The surface this nanobody covers on its target, a transposase from Gemmiger (possibly a single domain of it), takes in a proline-containing loop, neighboring β-strands and parts of the helices beside them. Every structure and binding effect described here comes from computation, and none from measurement.

Target sequence: MKQHDYSEPGAYFITVCTKNKAHILSRIAVDLPSSVGRDALIPPRVQLLPAGKIVDDLIRRTETVYDNVTVDAYVIMPNHLHILFHIHAPGNGGGMGASRPTIHQMVRAIKTGTTRHLGHSIFQTSYYDHVIREPRDYDEIFQYIQNNPAKWPHDQFYTSDGEEHP

Starting nanobody: QVQLQESGGGLVQAGGSLRLSCAASGSGASLLIVGWYRQAPGKQRELVAVIYNDETNYADSVKGRFTISRDNAKNTVYLQMDSLRPEDTAVYYCNAITERNVGTQYWGQGTQVTVSS

This is the structural model for those sequences.
């Protein structure tokens, strides 16, 4: 039995971290201090930094480059990002000889494009990938992505030294 | 890409009503969190209403007079404004975070509401 073919139709959960968990992609802002002390009206926000804006553009371009790929959800946290890729089955009669992207190719394009724009590498060499095989797993991952900004102080990638590692 | 279009503003007499709409269009435009903000001349922009999932919250100054609602099929959020007062005069802005692109905020261009006595 071969290992999983990362070009197969399906949903894929991807995590990419910055080198040294540097807080260079975004910051999480809660618009509280001056407003009132009533959190219910002010949801937490992800404010993209310059590197994060580059990454955001590259993630979104995946759907324009590949006809059969959607980005179902993503979040750009201060020191990491999560992407939920969906590779759809070929529609009509393509298939023969047509290149299919693999998850590795798409992640590499994001990292390489980021390096090209910044002039230096900012991501760790490896990344985490998870093949989603069940609807419940998809739902849990989707909810995790949606809730990531609100739960940033308790996130497994959170560093407590202000916003950066001293 | 994702665009927000406000409509429904105008001139109305005190005690009157208006309904604002915020329609989202473009790839990935399914709305997750939508807030209505307003900015009166010479004042800071303030949040007046927000809807997140099925939960709504209002600024004290508008509770009982304004109602935020959404129509997911039309990808549109509404602000029903009743019992309008001259102090409600402002440019009203829609702000949204979409389901796909968590954290990224989109703003509409604003719609003027003027309440005369």

Residues are numbered sequentially along each chain, with no antibody numbering scheme. Each candidate is made from, and compared with, the best design so far, called the parent. The first parent is the starting nanobody, which the model cannot place on the target with confidence.

## Candidate 1: Arg100Leu

Arg100Leu, in the binder's CDR3, is predicted to be neutral. It exchanges a long, positively charged side chain for a branched hydrocarbon, but neither version docks reliably, so there are no contacts to compare. The parent stays.

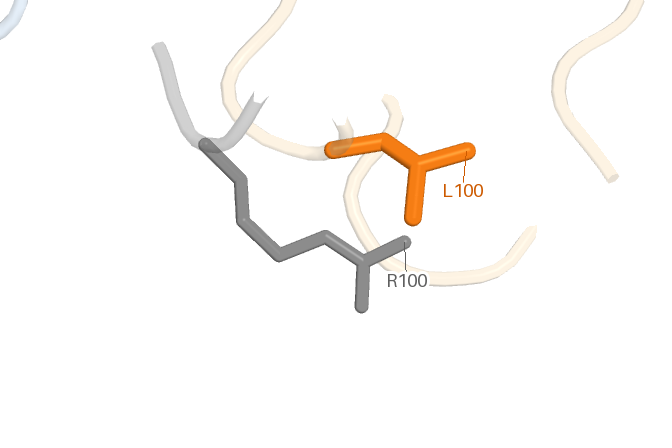
Arg100Leu, with the old binder laid onto the new pose, the old side chain gray and the new one orange; target residues are blue in these close-ups, but none is near enough to draw here. The close-ups each come from a single predicted structure, whose polar contacts are dashed; a bond that most other predictions lack is treated as absent in the text.

## Candidate 2: Ala59Gly

With Ala59Gly in CDR2, the design ranks about level with the parent. Removing the methyl group gives the backbone more freedom, yet the binding mode remains uncertain. The mutation is not kept.

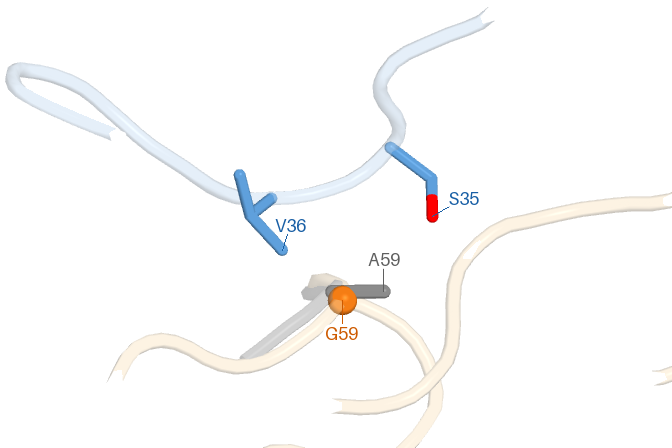
Ala59Gly near the target's Ser35 and Val36, with the old binder laid onto the new pose.

## Candidate 3: Tyr58Ser/Thr104Asp

The calculation disfavors Tyr58Ser/Thr104Asp. CDR2 loses an aromatic ring while CDR3 gains a negative charge. With no dependable complex before or after, contacts cannot explain the drop, and neither mutation can be singled out. Both are discarded.

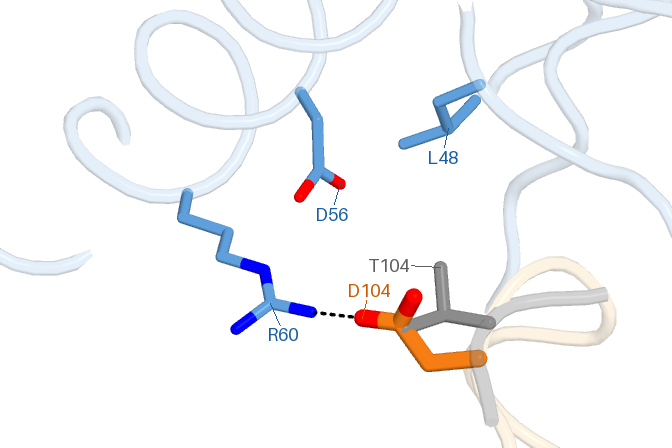
Thr104Asp with the target's Leu48, Asp56 and Arg60.

## Candidate 4: Arg100Gly

Arg100Gly makes no appreciable difference to the ranking, and the parent stays. Even deleting this CDR3 side chain goes unnoticed, though in a nanobody with no settled position that says little about what the arginine could do at an interface.

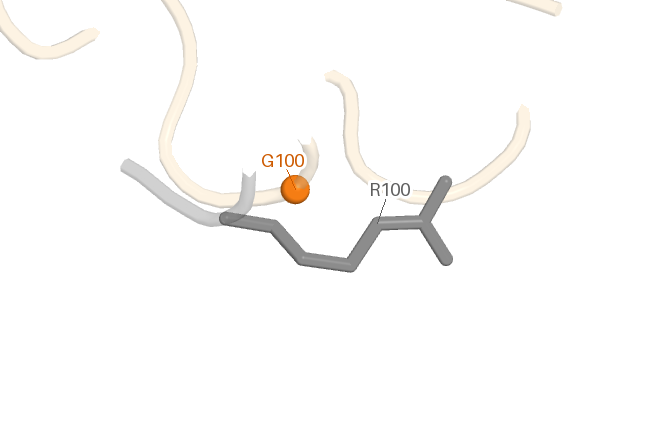
Arg100Gly, with the old binder laid onto the new pose and no target residue close enough to show.

## Candidate 5: Leu32Gly

By the model, Leu32Gly is about as likely to bind as the parent. CDR1 gives up a hydrophobic side chain and becomes more flexible, but the docking is still unresolved. Leucine is retained.

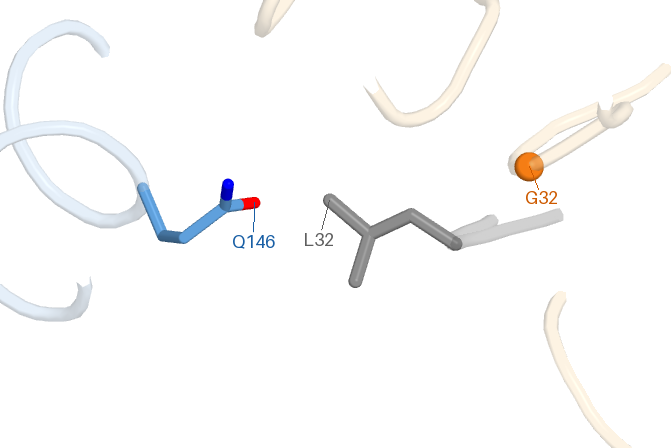
Leu32Gly and the target's Gln146.

## Candidate 6: Asn57Lys/Gln105Asn

The pair Asn57Lys/Gln105Asn is predicted to be neutral. It adds a positive charge to CDR2 and shortens an amide side chain in CDR3. No trustworthy arrangement on the target emerges, and neither mutation goes forward.

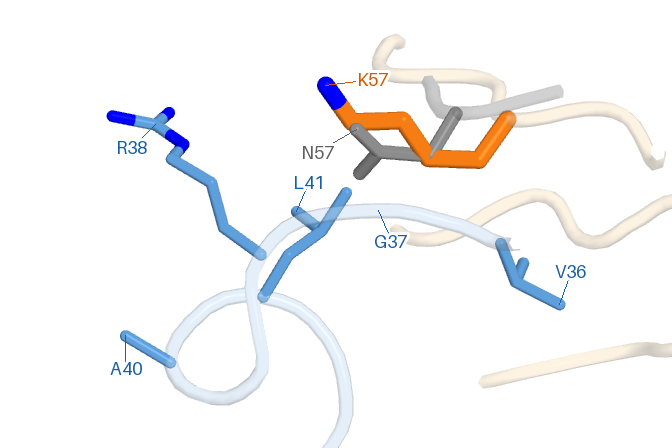
Asn57Lys beside the target's Val36, Gly37, Arg38, Ala40 and Leu41.

## Candidate 7: Ser27Gly

Ser27Gly, in CDR1, ranks higher and becomes the new parent. The model now settles on a binding mode, although Gly27 itself makes no consistent contact with the target. The effect is therefore probably indirect: glycine can take backbone angles that are costly for serine, which may let the loop adopt a more suitable shape.

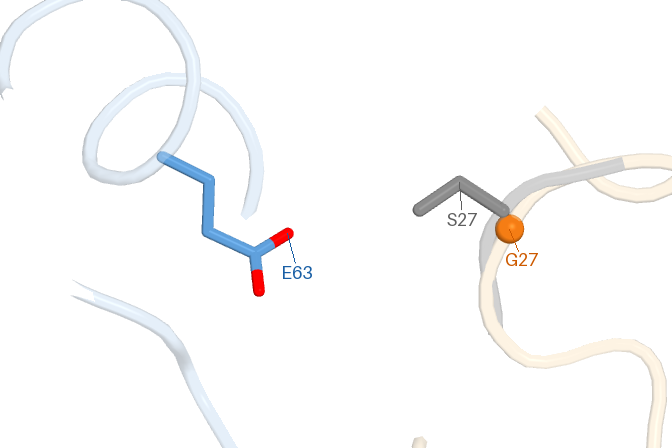
Ser27Gly and the target's Glu63.

## Candidate 8: Val102Trp/Gly103His

Val102Trp/Gly103His is less likely to bind, by the model, and is dropped. In the parent these CDR3 residues form backbone-to-backbone hydrogen bonds with target strands, Val102 to Tyr74 and Gly103 to Val46. The valine also nestles against the target's Val75, Ile145, Gln146 and Pro149. With two bulky rings in their place, the docking becomes uncertain. Crowding is a plausible cause, but either mutation or both could be responsible.

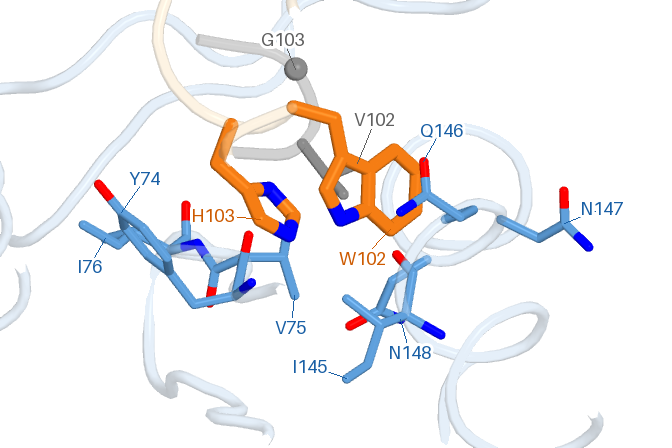
Val102Trp/Gly103His laid onto the parent's pose, among target residues including Tyr74, Val75, Ile145 and Gln146.

## Candidate 9: Tyr58Lys

Tyr58Lys leaves the ranking essentially unchanged and is not adopted. The CDR2 tyrosine only grazes the target's Ser35, Val36 and Gly37, and lysine just brushes Val36, which suggests a peripheral position.

Elsewhere, the binder's Tyr52 gains contact with the target's Leu41. Binder Arg100 comes to rest against Asp72, but it also approaches the like-charged Arg60 and loses its hydrogen bond to the Val71 backbone.

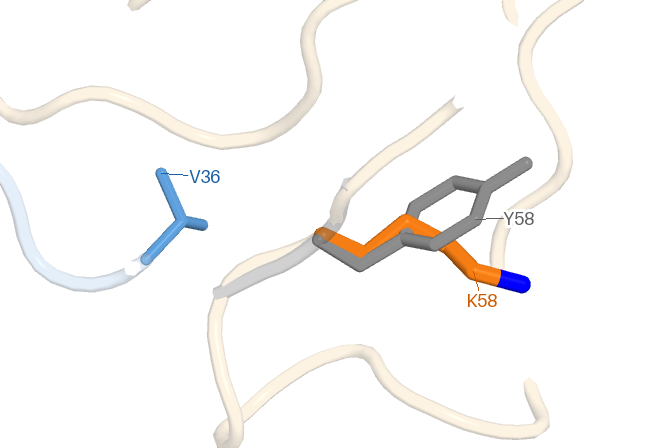
Tyr58Lys next to the target's Val36, with the old binder laid onto the new pose.

## Candidate 10: Val102Pro

Val102Pro is predicted to be deleterious, so valine stays. The hydrogen bond to the target's Tyr74 and the packing against Val75, Ile145, Gln146 and Pro149 give way to an uncertain complex. Proline is close to valine in size, but it has no backbone NH and resists an extended strand shape. The likely lesson is that backbone geometry matters here along with side-chain fit.

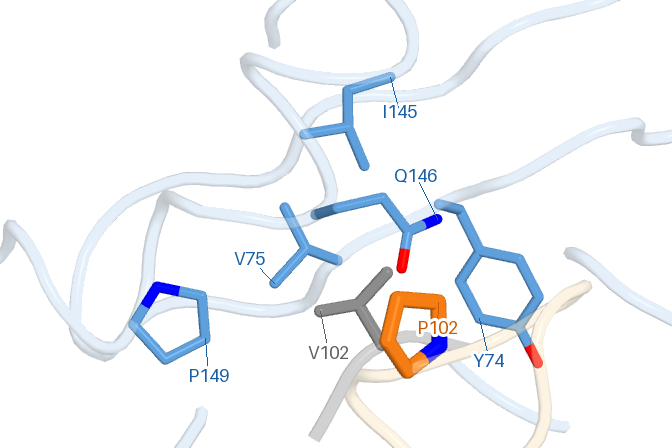
Val102Pro laid onto the parent's pose, with the target's Tyr74, Val75, Ile145, Gln146 and Pro149.

## Candidate 11: Ile33Phe/Glu99Trp

The calculation favors Ile33Phe/Glu99Trp, and both mutations are carried forward. In CDR1, Ile33 lies against the target's Pro43, whereas the broader phenylalanine ring covers Ile42 as well. In CDR3, Trp99 keeps the backbone hydrogen bond that Glu99 makes to the target's Gln146 and adds side-chain packing against it.

The binder's Tyr52 and Asn57 also pick up contacts with the target's Leu41 and Val36, respectively, while Arg100 loses its bond to the Val71 backbone. Burying more surface under aromatic rings could explain the gain, but the credit cannot be divided between the two.

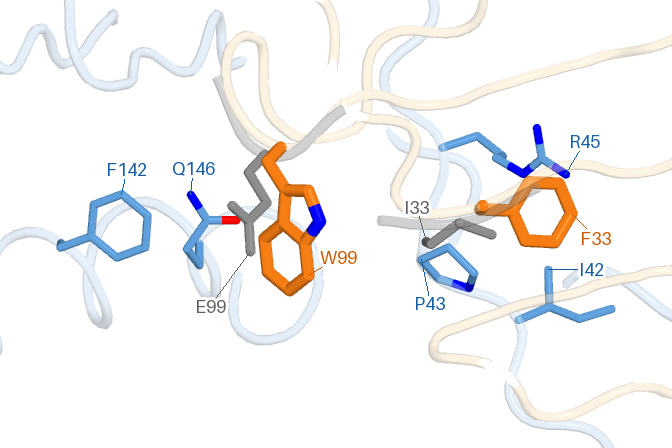
Ile33Phe/Glu99Trp with the target's Ile42, Pro43, Arg45, Phe142 and Gln146.

## Candidate 12: Phe33Glu

Phe33Glu ranks far lower, and the parent stands. The ring that lies on the target's Ile42 and Pro43 becomes a carboxylate, and the model no longer finds a convincing complex. A charged group is costly to strip of water, and these nonpolar side chains presumably offer it nothing in return.

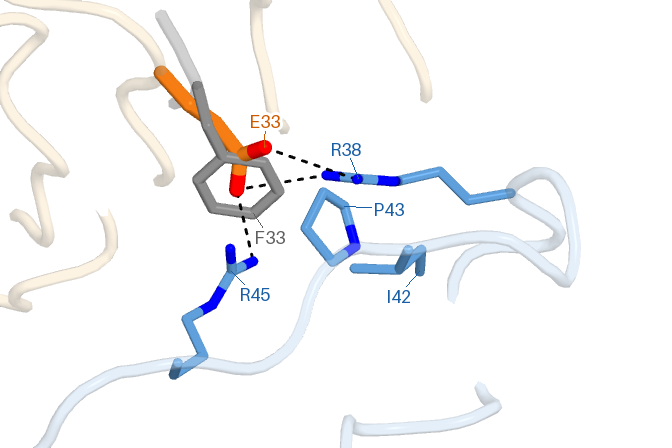
Phe33Glu with the target's Arg38, Ile42, Pro43 and Arg45.

## Candidate 13: Arg100Ser

The model rates Arg100Ser as less likely to bind, and arginine is kept. In the parent, Arg100 forms a salt bridge with the target's Glu63, leans on Tyr74 and hydrogen-bonds to it backbone to backbone, despite lying near the positive Arg60. Serine is too short and uncharged to replace the side-chain interactions, and the docking turns unreliable. Leucine and glycine were probably neutral here because the starting design had no settled interface to lose.

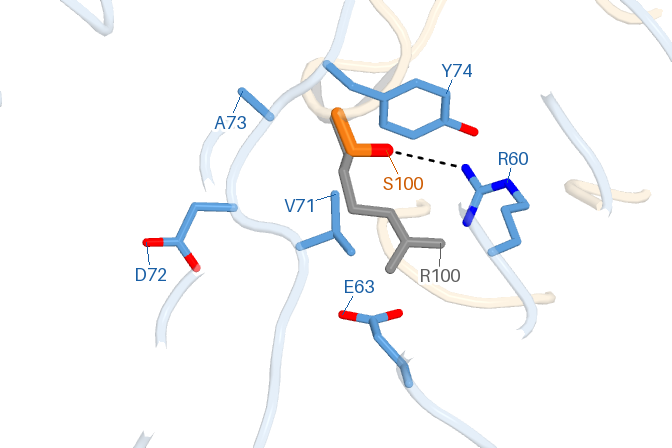
Arg100Ser amid target residues including Arg60, Glu63, Asp72 and Tyr74.

## Candidate 14: Ile97Glu

Ile97Glu is strongly disfavored by the calculation and is discarded. This CDR3 isoleucine sits against the target's Pro43 and Arg45, and with glutamate no reliable placement remains. A salt bridge to Arg45 might look attractive, but arginine also has a hydrocarbon stem, and nonpolar packing appears to be what this spot needs.

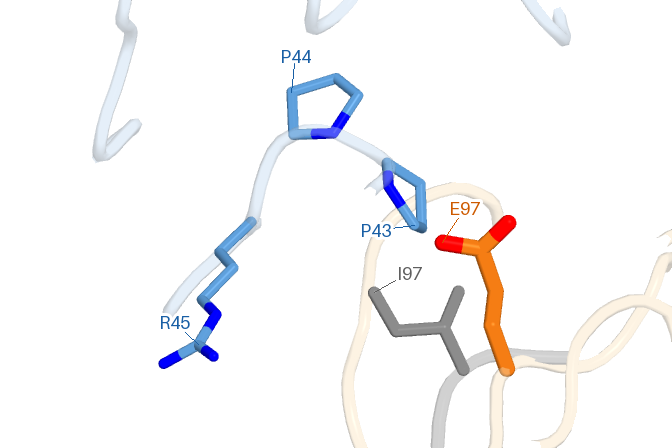
Ile97Glu with the target's Pro43, Pro44 and Arg45.

## Candidate 15: Tyr58Phe/Gly103Met

Tyr58Phe/Gly103Met ranks below the parent, and neither mutation is kept. Binder position 58 stays marginal, skimming the target's Val36 and now Gly37. Met103 presses against the target's Val46, Tyr74, Val75 and Ile76, but the glycine's backbone hydrogen bond to Val46 is gone.

Also lost are the binder's Asn57 contact with Val36, the Trp99 backbone bond to Gln146 and the packing of Arg100 on Tyr74. The methionine may be wedging CDR3 out of position, though it is not tested alone. New hydrophobic contacts need not pay for the interactions they displace.

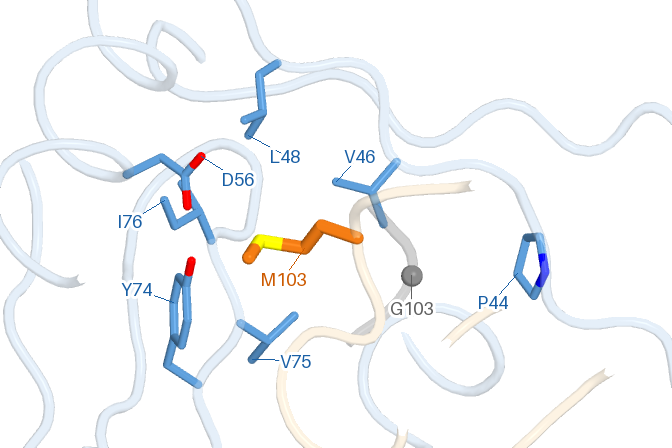
Gly103Met among target residues including Val46, Tyr74, Val75 and Ile76.

## Candidate 16: Thr104Val

Thr104Val is predicted to be highly beneficial and becomes the parent. The CDR3 threonine makes only glancing contact with the target's Val46 and Leu48, while valine sits snugly against both. The binder's Arg100 also gains contact with the target's Asp72.

Valine has nearly the shape of threonine, with a methyl in place of the hydroxyl, so the gain probably comes from matching a nonpolar patch without adding bulk. That would also fit the lower rank of the earlier pair containing Thr104Asp.

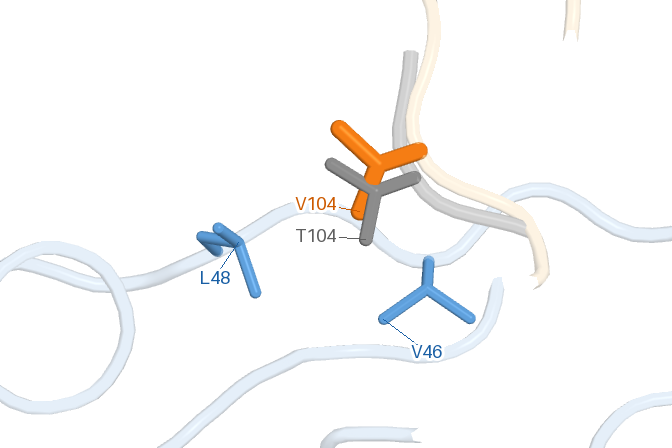
Thr104Val against the target's Val46 and Leu48.

## Candidate 17: Gln105Asn

Gln105Asn ranks lower, so glutamine stays. Both CDR3 side chains rest against the target's Arg45, and the contacts do not explain the difference. The shorter asparagine may fit less well, a cost that could have been hidden when it accompanied Asn57Lys in the undocked starting design.

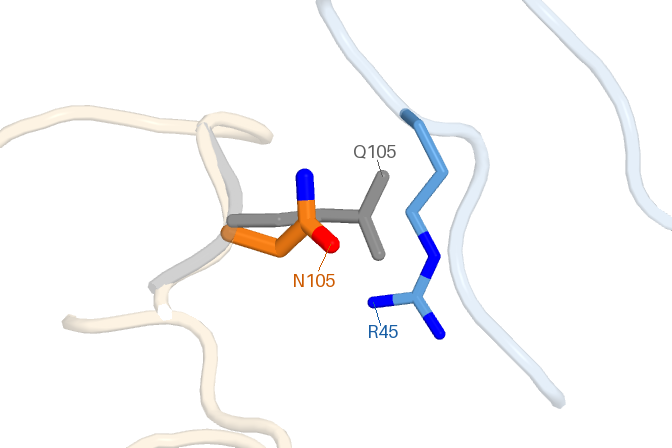
Gln105Asn beside the target's Arg45.

## What this target wants from a binder

The best design overall is candidate 16, carrying Ser27Gly/Ile33Phe/Glu99Trp/Thr104Val. It ranks far higher than the start, and its interface is predicted with confidence.

Final nanobody: QVQLQESGGGLVQAGGSLRLSCAASGGGASLLFVGWYRQAPGKQRELVAVIYNDETNYADSVKGRFTISRDNAKNTVYLQMDSLRPEDTAVYYCNAITWRNVGVQYWGQGTQVTVSS

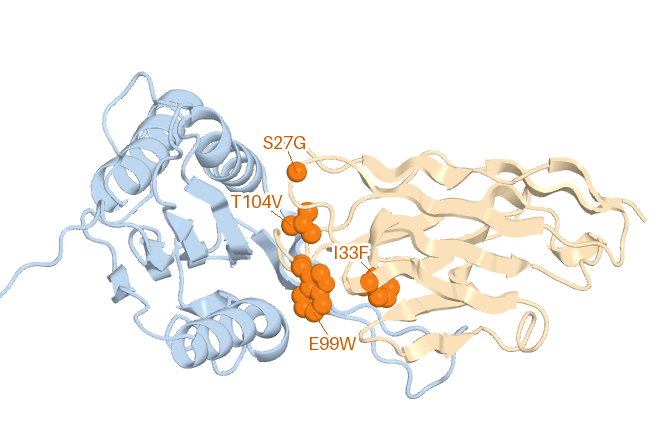
The whole final complex, with the target pale blue, the binder pale orange and the side chains that differ from the start as orange spheres.

The predictions favor a CDR3 that pairs its backbone with the target's strands, through Arg100 and Val102 to Tyr74 and through Gly103 to Val46. Position 102 suits a compact, strand-compatible hydrophobe facing Val75, Ile145, Gln146 and Pro149, and 103 seems best left as glycine.

Around that backbone, they favor nonpolar side chains on the binder: valine at 104 for the target's Val46 and Leu48, isoleucine at 97 for Arg45, and phenylalanine at 33 for Ile42, Pro43 and Arg45. Trp99, introduced together with Phe33, covers Phe142 and Gln146.

Among polar residues, the model prefers arginine at 100 for its salt bridge to the target's Glu63, and glutamine at 105 against Arg45. Binder Asn101 hydrogen-bonds to Asp56 and Tyr74, and Asn95 to Arg45, though neither is varied. Glycine at 27 appears to help indirectly, and position 58 tolerates lysine.

The calculations argue against glutamate at 33 or 97, proline at 102 and serine at 100. On the evidence of paired mutations only, they also discourage bulky side chains at 102 and 103 and aspartate at 104.